# Mutating a nanobody against 2-dehydro-3-deoxy-6-phosphogalactonate aldolase

Target, the gammaproteobacterial aldolase: MNKLFSQYLQQNPIIAILRGIQPQNCLAISQILYDLGIRIIEVPLNSPNPFISIQRLADTFQHKAIIGAGTVLTDQQVEQVYQAGGKIIIAPNLDLQVGIAAKQRQMLWLPGVFTPSEAFLALNHGADALKIFPAEAISPQTIKAWRTVLPVTSKLIAVGGINHHNIHLYLTYCDGIGIGNGLFNVGDDTATVLNKTKSILQTIN

Starting nanobody, numbered sequentially rather than by an antibody scheme: EVQLVESGGGLVQAGGSLRLSCVASGITISTETLAWYRQPPGNERDWVATIIKEFTFYADSVKGRFTVSRDNAKNTLYLQMNSLEPEDTATYYCWDEKKNIWGQGTLVTVSS

A model of the two together, with the target as the first chain:
């Protein structure tokens, strides 16, 4: 799982965040994202019926993309994501019970961190990557400084406030970028999602 | 009044082909985002394919077998269905995304 995660990030560094996606729309939206080259998709658990969406996405994409959940705050939620077929657990914070639950199920665990102390604690407990959140509150140069002390194998994912104007600045020092509103917002039609996604992907190419 | 009317459904043997039509009236489909959905017996409506301008997107279960297209002169959306399987048995609907208008549907039955 971790080796596949690294391969997909190298192919396309975008992790799609489908906050607010409805189960009836998730396949159509995700097929657009997938066809444009996105390989890692998360459904935040504060979305409508998120486990139905995760199940539908996992049933369709799990053998050719990584599907899972964001905004995972408890070990019980980790189990629910697992039962839905999710393989990646992304959190806004560093909660070791979430991490333990995810690793016991051999899932990817991406805790939110904002300091080097949190980063080392997460890595010492088996984090597969570090979600730097909210990324807009931390300069790319500060992330560069983290790189001088973190293990060279560490994966850094910048999340929060990343758009087509600033994405290349964060990609200089990060292995991936989590993008929500820049790809999908509640109320967007499929044409809007297509255009937003093309705009982001054109910026990184 | 805006209407979408599907036709071309019927009974076909596994491995066969059908072409569904969705004729629009009251709208011009040339740049509309249009989609095909299907509802298998006793199940929820599933997404099949979407066309956005010149771009087409397909559910994994139909990719390579189904082709969505439109004829702007006839104001018609098509779904060409090849290599049909019994699991493709459903009522097929066309949908205009922006106007949120559905057709009445056309039944496709694929026999083994």
């Amino acid at each position: 799982m971790n080796k596949l995660f690294s391969q997909y990030l190298q192919q396309n560094p975008i992790i799609a965040i489908l906050r607010g996606i409805q189960p009836q729309n998730c396949l159509a939206i995700s097929q657009i994202l997938y066809d444009l080259g996105i390989r890692i998709i998360e459904v935040p658990l504060n979305s409508p019926n998120p486990f139905i969406s995760i199940q539908r996405l996992a049933d369709t994409f799990q053998h050719k993309a990584i599907i899972g959940a964001g905004t995972v705050l408890t070990d019980q939620q980790v189990e629910q994501v697992y039962q839905a077929g999710g393989k990646i657990i992304i959190a806004p914070n560093l909660d070791l019970q979430v991490g333990i639950a995810a690793k016991q199920r051999q899932m990817l665990w991406l805790p939110g961190v904002f300091t080097p102390s949190e980063a080392f604690l997460a890595l010492n407990h088996g984090a597969d990557a570090l979600k730097i959140f909210p990324a807009e509150a931390i300069s790319p140069q500060t992330i560069k400084a983290w790189r001088t002390v973190l293990p060279v194998t560490s994966k850094l994912i910048a999340v929060g406030g990343i758009n087509h104007h600033n994405i290349h600045l964060y990609l200089t020092y990060c292995d991936g970028i989590g993008i929500g509103n820049g790809l999908f917002n509640v109320g967007d039609d499929t044409a809007t999602v297509l255009n937003k996604t093309k705009s982001i992907l054109q910026t990184i190419n | 009044e805006v209407q979408l009317v599907e036709s071309g459904g019927g009974l076909v043997q596994a491995g066969g082909s059908l072409r569904l039509s969705c004729v629009a009236s009251g709208i011009t489909i040339s740049t509309e985002t249009l989609a095909w959905y299907r509802q298998p017996p006793g199940n929820e409506r599933d997404w099949v394919a979407t066309i956005i301008k010149e771009f087409t997107f397909y559910a994994d279960s139909v990719k390579g077998r189904f082709t969505v297209s439109r004829d702007n002169a006839k104001n018609t959306l098509y779904l060409q269905m090849n290599s049909l399987e019994p699991e493709d048995t459903a009522t097929y609907y066309c949908w205009d995304e922006k106007k949120n208008i559905w057709g009445q549907g056309t039944l496709v039955t694929v026999s083994s």

All structures and outcomes here are model predictions, untested by experiment.

## 1. T56K + E97S

The nanobody's Thr56 (CDR2) has no steady target contact, while its Glu97 (CDR3) lies against target Asp189 and hydrogen-bonds to Thr190's side chain and backbone. How would T56K + E97S change the interaction?

It would weaken it greatly, the model predicts, leaving no reliable pose. Serine may be too short for those hydrogen bonds, though Lys56 could also be responsible. The starting design remains the parent, the best so far.

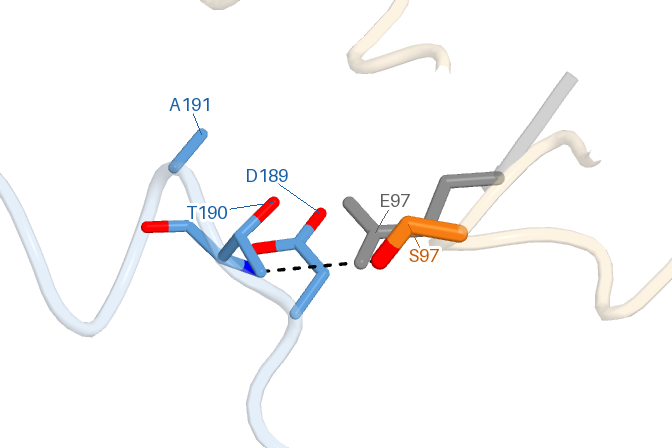
E97S beside target Asp189, Thr190 and Ala191, with the old side chain gray, the new one orange and the target blue. Here and below, any dashes link polar atoms that lie close in one sampled model; the discussion ignores those that don't recur across predictions.

## 2. T33V + Y58K

The binder's Thr33 (CDR1) grazes target Thr190 and Ala191, and its Tyr58 (CDR2) grazes Gln31. Does T33V + Y58K compromise binding?

Yes, predicted binding is severely compromised, and the parent stays. The placement becomes uncertain, which such light contacts do not readily explain.

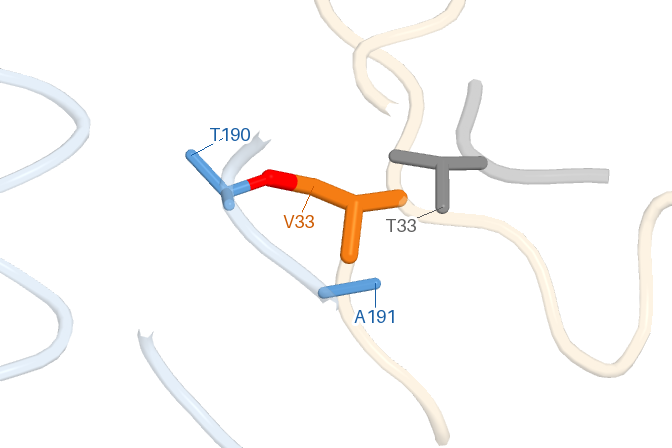
T33V beside target Thr190 and Ala191.

## 3. I52G + E97R

The binder's Ile52 (CDR2) rests on target Thr190, Ala191 and Leu194, and its Glu97 bonds to Thr190. Does binding rise after I52G + E97R?

No, it is predicted to fall, with no dependable pose. Glycine removes a hydrophobic side chain and arginine cannot accept hydrogen bonds as a carboxylate does; either could matter. Neither is kept.

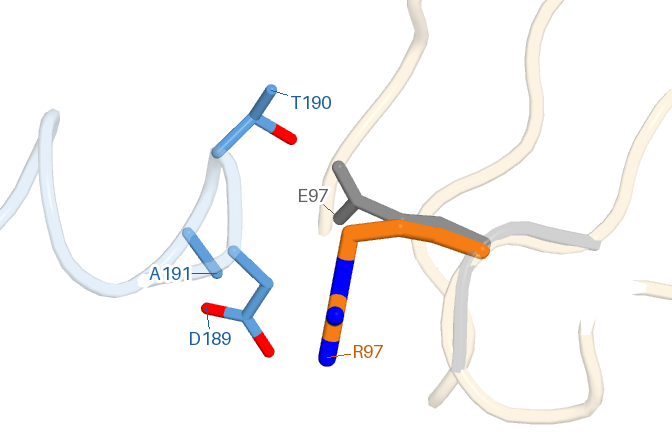
E97R overlaid on the parent's pose, near target Asp189, Thr190 and Ala191.

## 4. F55Y + E97D

The binder's Phe55 (CDR2) leans on target Leu194, and its Glu97 holds Thr190. Would F55Y + E97D be expected to raise or lower binding?

Lower it, most likely, so the parent stands. Both mutations are conservative, and without a trustworthy pose the cause is unclear.

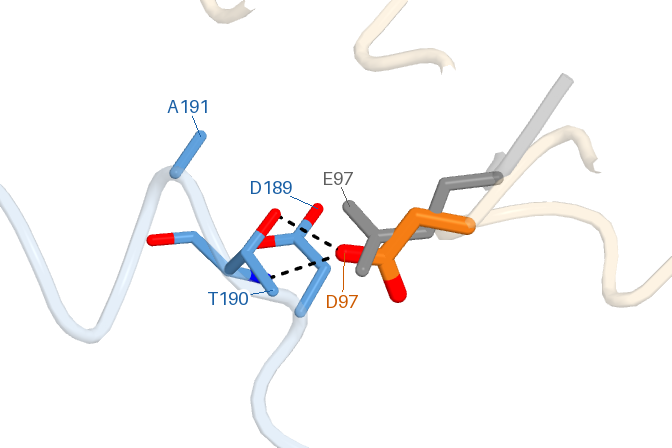
E97D beside target Asp189, Thr190 and Ala191.

## 5. I29V + F55Y

The binder's Ile29 (CDR1) makes no lasting target contact, and its Phe55 touches Leu194. How would I29V + F55Y change the interaction?

It is predicted to strengthen it, and this candidate becomes the parent. Val29 stays off the target, while Tyr55 keeps Leu194 and hydrogen-bonds to target Lys198. That bond plausibly helps, although Val29 may contribute indirectly.

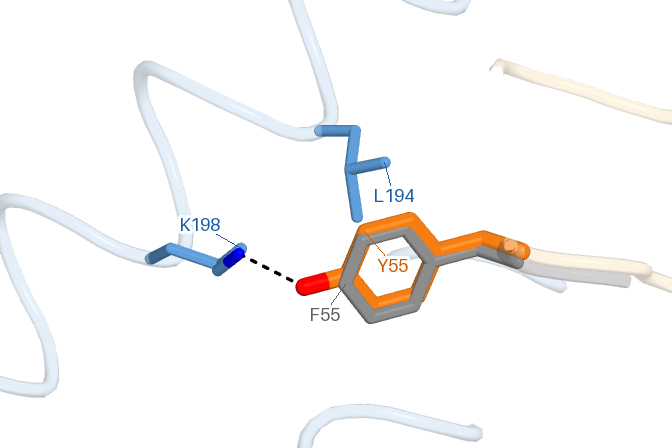
F55Y beside target Leu194 and Lys198.

## 6. Y55F + F57S

The binder's Tyr55 contacts target Leu194 and Lys198; its Phe57 (CDR2) covers Ile32, Asp35 and Leu194. Is binding compromised by Y55F + F57S?

Yes, badly, according to the model, which cannot settle on a pose. Since earlier designs dock with Phe55, suspicion falls on losing the ring at 57. The parent is retained.

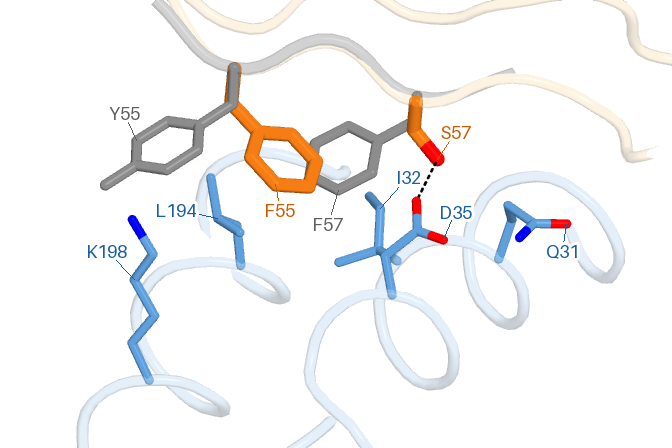
Y55F + F57S among target Ile32, Asp35, Leu194 and Lys198.

## 7. Y55D + E97T

The binder's Tyr55 and Glu97 hydrogen-bond to target Lys198 and Thr190, respectively. Will binding rise after Y55D + E97T?

No, predicted binding falls steeply, and the pair is dropped. No convincing pose emerges. Short, neutral threonine may fail to hold Thr190, but this candidate cannot separate the two mutations.

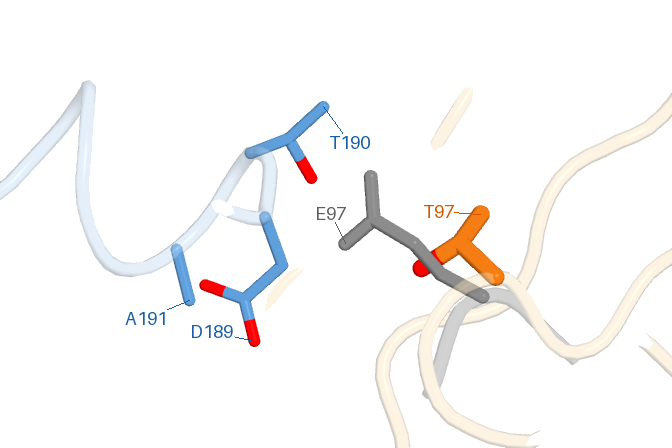
E97T overlaid on the parent's pose, near target Asp189, Thr190 and Ala191.

## 8. Y55R + F57V

The binder's Tyr55 and Phe57 share target Leu194, also reaching Lys198 and Ile32, respectively. Should Y55R + F57V raise or lower binding?

Lower it sharply, the model suggests, so the parent stays. The pose is unresolved; arginine may repel Lys198, and valine offers less hydrophobic surface than phenylalanine.

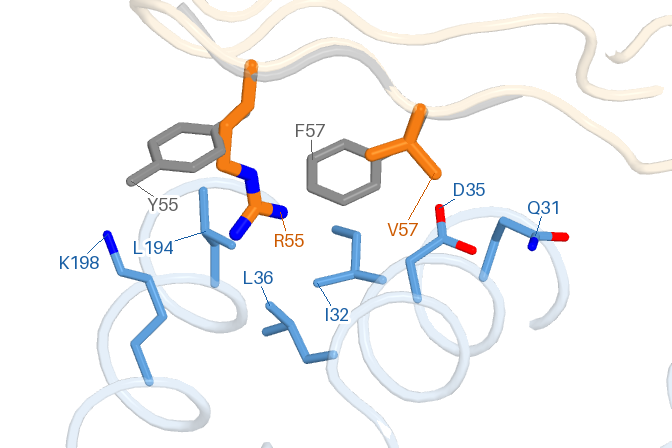
Y55R + F57V overlaid on the parent's pose, near target Ile32, Asp35, Leu194 and Lys198.

## 9. Y55D

The binder's Tyr55 sits against target Leu194 and bonds to Lys198. How would Y55D alone change the interaction?

It would strengthen it in the model, giving a new parent. Asp55 still touches Leu194 and forms a salt bridge with Lys198, the likely benefit. This points to Thr97 as the problem in candidate 7.

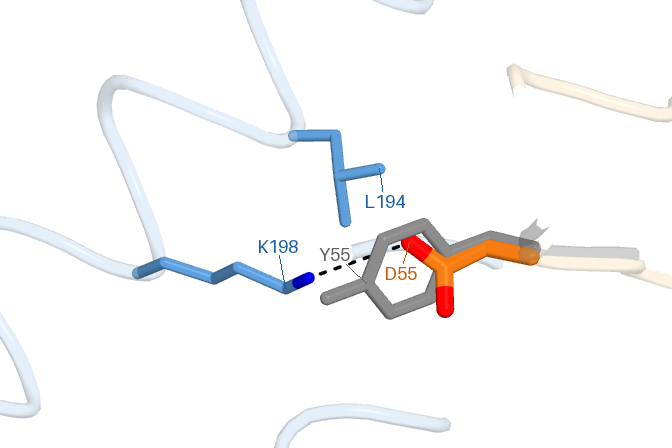
Y55D beside target Leu194 and Lys198.

## 10. T33S + D55E

The binder's Thr33 brushes target Thr190 and Ala191, while its Asp55 contacts Leu194 and Lys198. Does T33S + D55E compromise binding?

It doesn't; predicted binding strengthens, and both mutations carry forward. Ser33 touches as lightly as before. Glu55 keeps the salt bridge but leaves Leu194, and binder Glu97 no longer has its charge close to target Asp189. Reduced repulsion may help, though neither mutation can be credited alone.

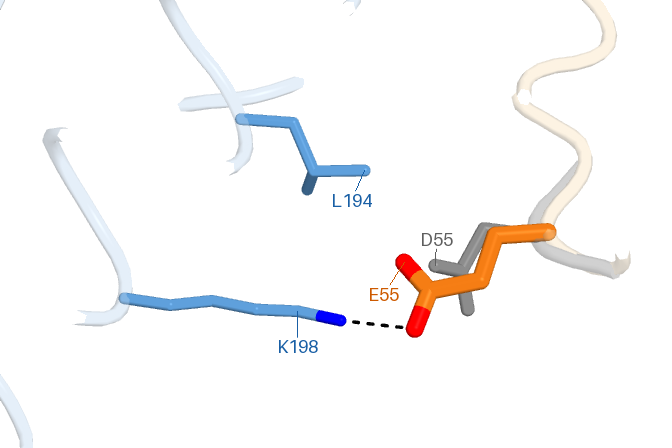
D55E beside target Leu194 and Lys198.

## 11. E55Y + E97D

The binder's Glu55 pairs with target Lys198, and its Glu97 contacts Asp189 and Thr190. Does binding rise after E55Y + E97D?

No, it is computed to fall, and the parent remains. Tyr55 trades the salt bridge for a hydrogen bond and contact with Leu194. Asp97 preserves the bonds to Thr190, and binder Ser33 adds another. These contacts do not clearly explain the decline.

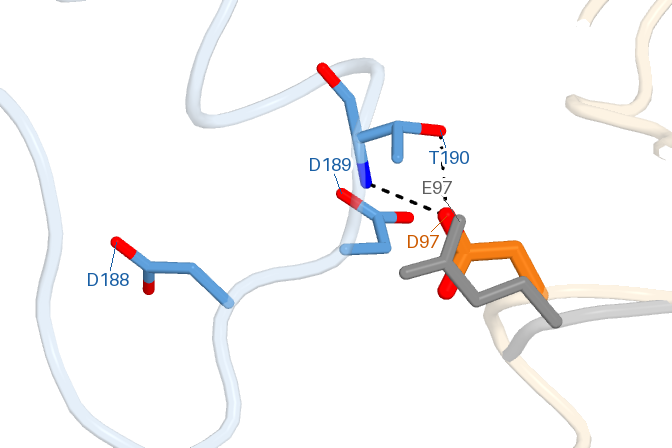
E97D beside target Asp188, Asp189 and Thr190.

## 12. E97D + N100K

The binder's Glu97 bonds to target Thr190, while its Asn100 (CDR3) has no stable contact. Would E97D + N100K be expected to raise or lower binding?

Raise it, most likely, making this the parent. Asp97 holds Thr190, though its charge lies near Asp189, and Lys100 skims target Gly187 and Asp188. Elsewhere in the binder, Ser33 bonds to Thr190, Lys98 settles against Asp189, and Lys63 loses its salt bridge to target Asp35. Both earlier E97D candidates fared worse, so extra positive charge beside this acidic loop may be what makes the pair work.

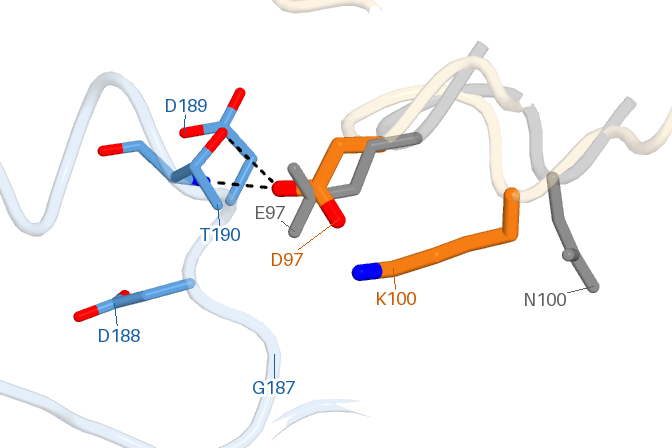
E97D + N100K beside target Gly187, Asp188, Asp189 and Thr190.

## 13. I52F

The binder's Ile52 nestles against target Thr190, Ala191 and Leu194. How would I52F change the interaction?

It would weaken it substantially, by prediction, and is discarded. Phe52 keeps Ala191 and Leu194 but loses Thr190, suggesting that a bulky, flat ring fits here less well than branched isoleucine.

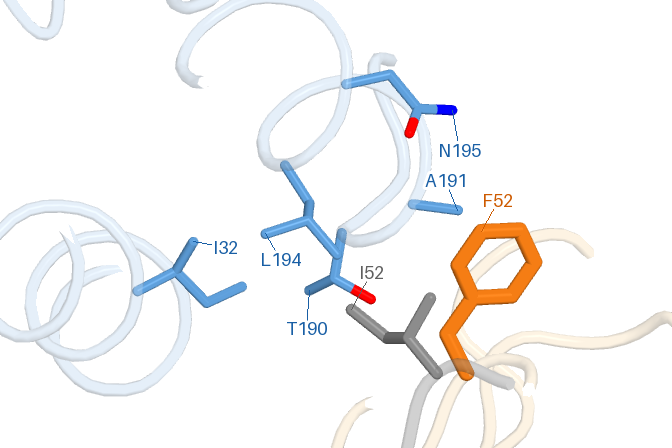
I52F beside target Thr190, Ala191 and Leu194.

## 14. E55Y

The binder's Glu55 forms a salt bridge with target Lys198. Does E55Y alone compromise binding?

No, predicted binding is about the same, and the parent keeps its place. Tyr55 lies against Leu194 and Lys198 and hydrogen-bonds to the lysine, while binder Phe57 loses Leu194. The gains and losses apparently balance.

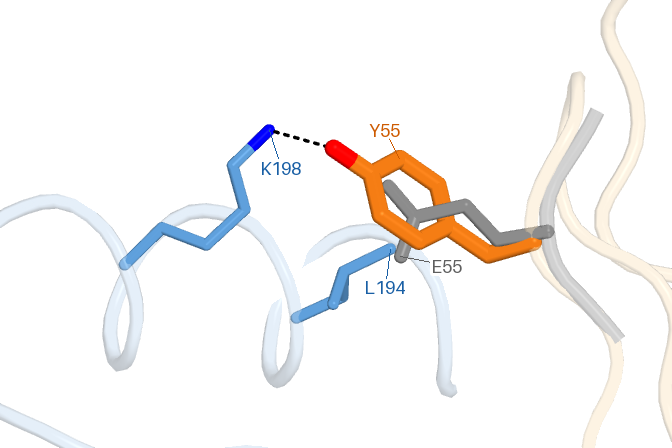
E55Y beside target Leu194 and Lys198.

## 15. D97T

The binder's Asp97 sits against target Asp189 and bonds to Thr190's side chain and backbone. Does binding rise after D97T?

No, it falls heavily in the model, so Asp97 stays. Thr97 only grazes both residues, and a new contact between binder Thr50 and Thr190 does not compensate. The hydrogen bonds seem to outweigh any repulsion from Asp189.

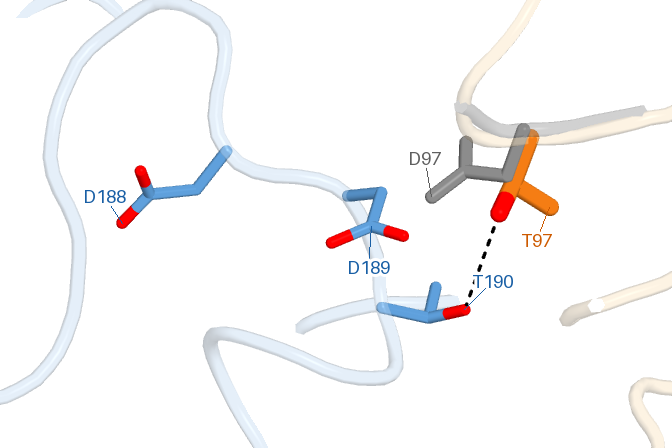
D97T beside target Asp188, Asp189 and Thr190.

## 16. I52M + E55L

The binder's Ile52 touches target Thr190, Ala191 and Leu194, and its Glu55 pairs with Lys198. Should I52M + E55L raise or lower binding?

Lower it considerably, the model predicts, and neither is kept. Met52 retains the same neighbors. Leu55 touches Leu194 but cannot bond to Lys198, and binder Phe57 loses Leu194. The missing polar partner may be costly, as may methionine's flexibility.

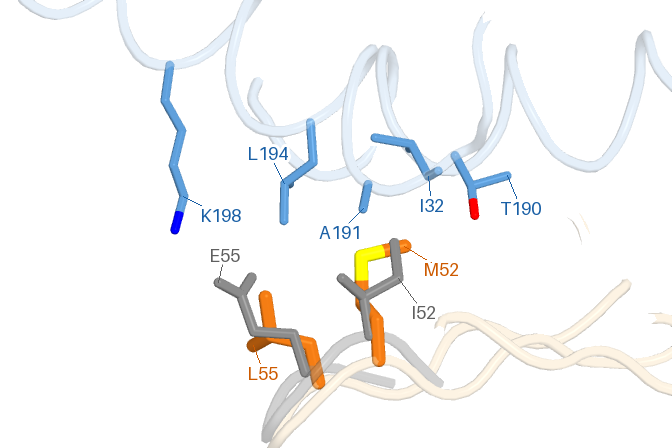
I52M + E55L beside target Thr190, Ala191, Leu194 and Lys198.

## The best design

Candidate 12, carrying I29V + T33S + F55E + E97D + N100K, is best overall, with a confidently modelled interface and far better predicted binding than the start.

Final nanobody: EVQLVESGGGLVQAGGSLRLSCVASGITVSTESLAWYRQPPGNERDWVATIIKEETFYADSVKGRFTVSRDNAKNTLYLQMNSLEPEDTATYYCWDDKKKIWGQGTLVTVSS

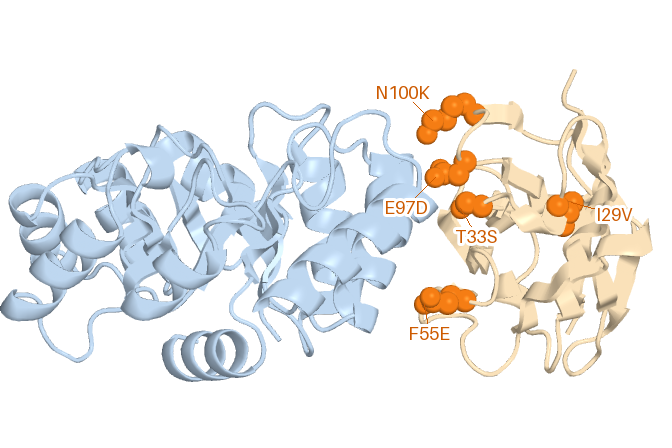
The final complex, with the target pale blue, the binder pale orange and side chains that differ from the start as orange spheres.

## What this target wants

At the target's acidic loop and adjoining Thr190, the predictions favor a carboxylate at binder position 97: glutamate, or aspartate accompanied by Lys100. Binder Ser33 and Lys98 add contacts there. Target Lys198 is best served by an acid or tyrosine at binder position 55.

On the target's helices, the predictions favor hydrophobic cover: binder Ile52 on Thr190, Ala191 and Leu194, and binder Phe57 on Ile32, Asp35 and Leu194. The framework's Trp47, on target Leu27, Ala28 and Gln31, and Asp60, paired with target Lys64, persist but are never varied.

They disfavor threonine at binder position 97 and phenylalanine at 52. Evidence from paired mutations also argues, less firmly, against serine or arginine at 97, glycine or methionine at 52, arginine or leucine at 55, and small side chains at 57.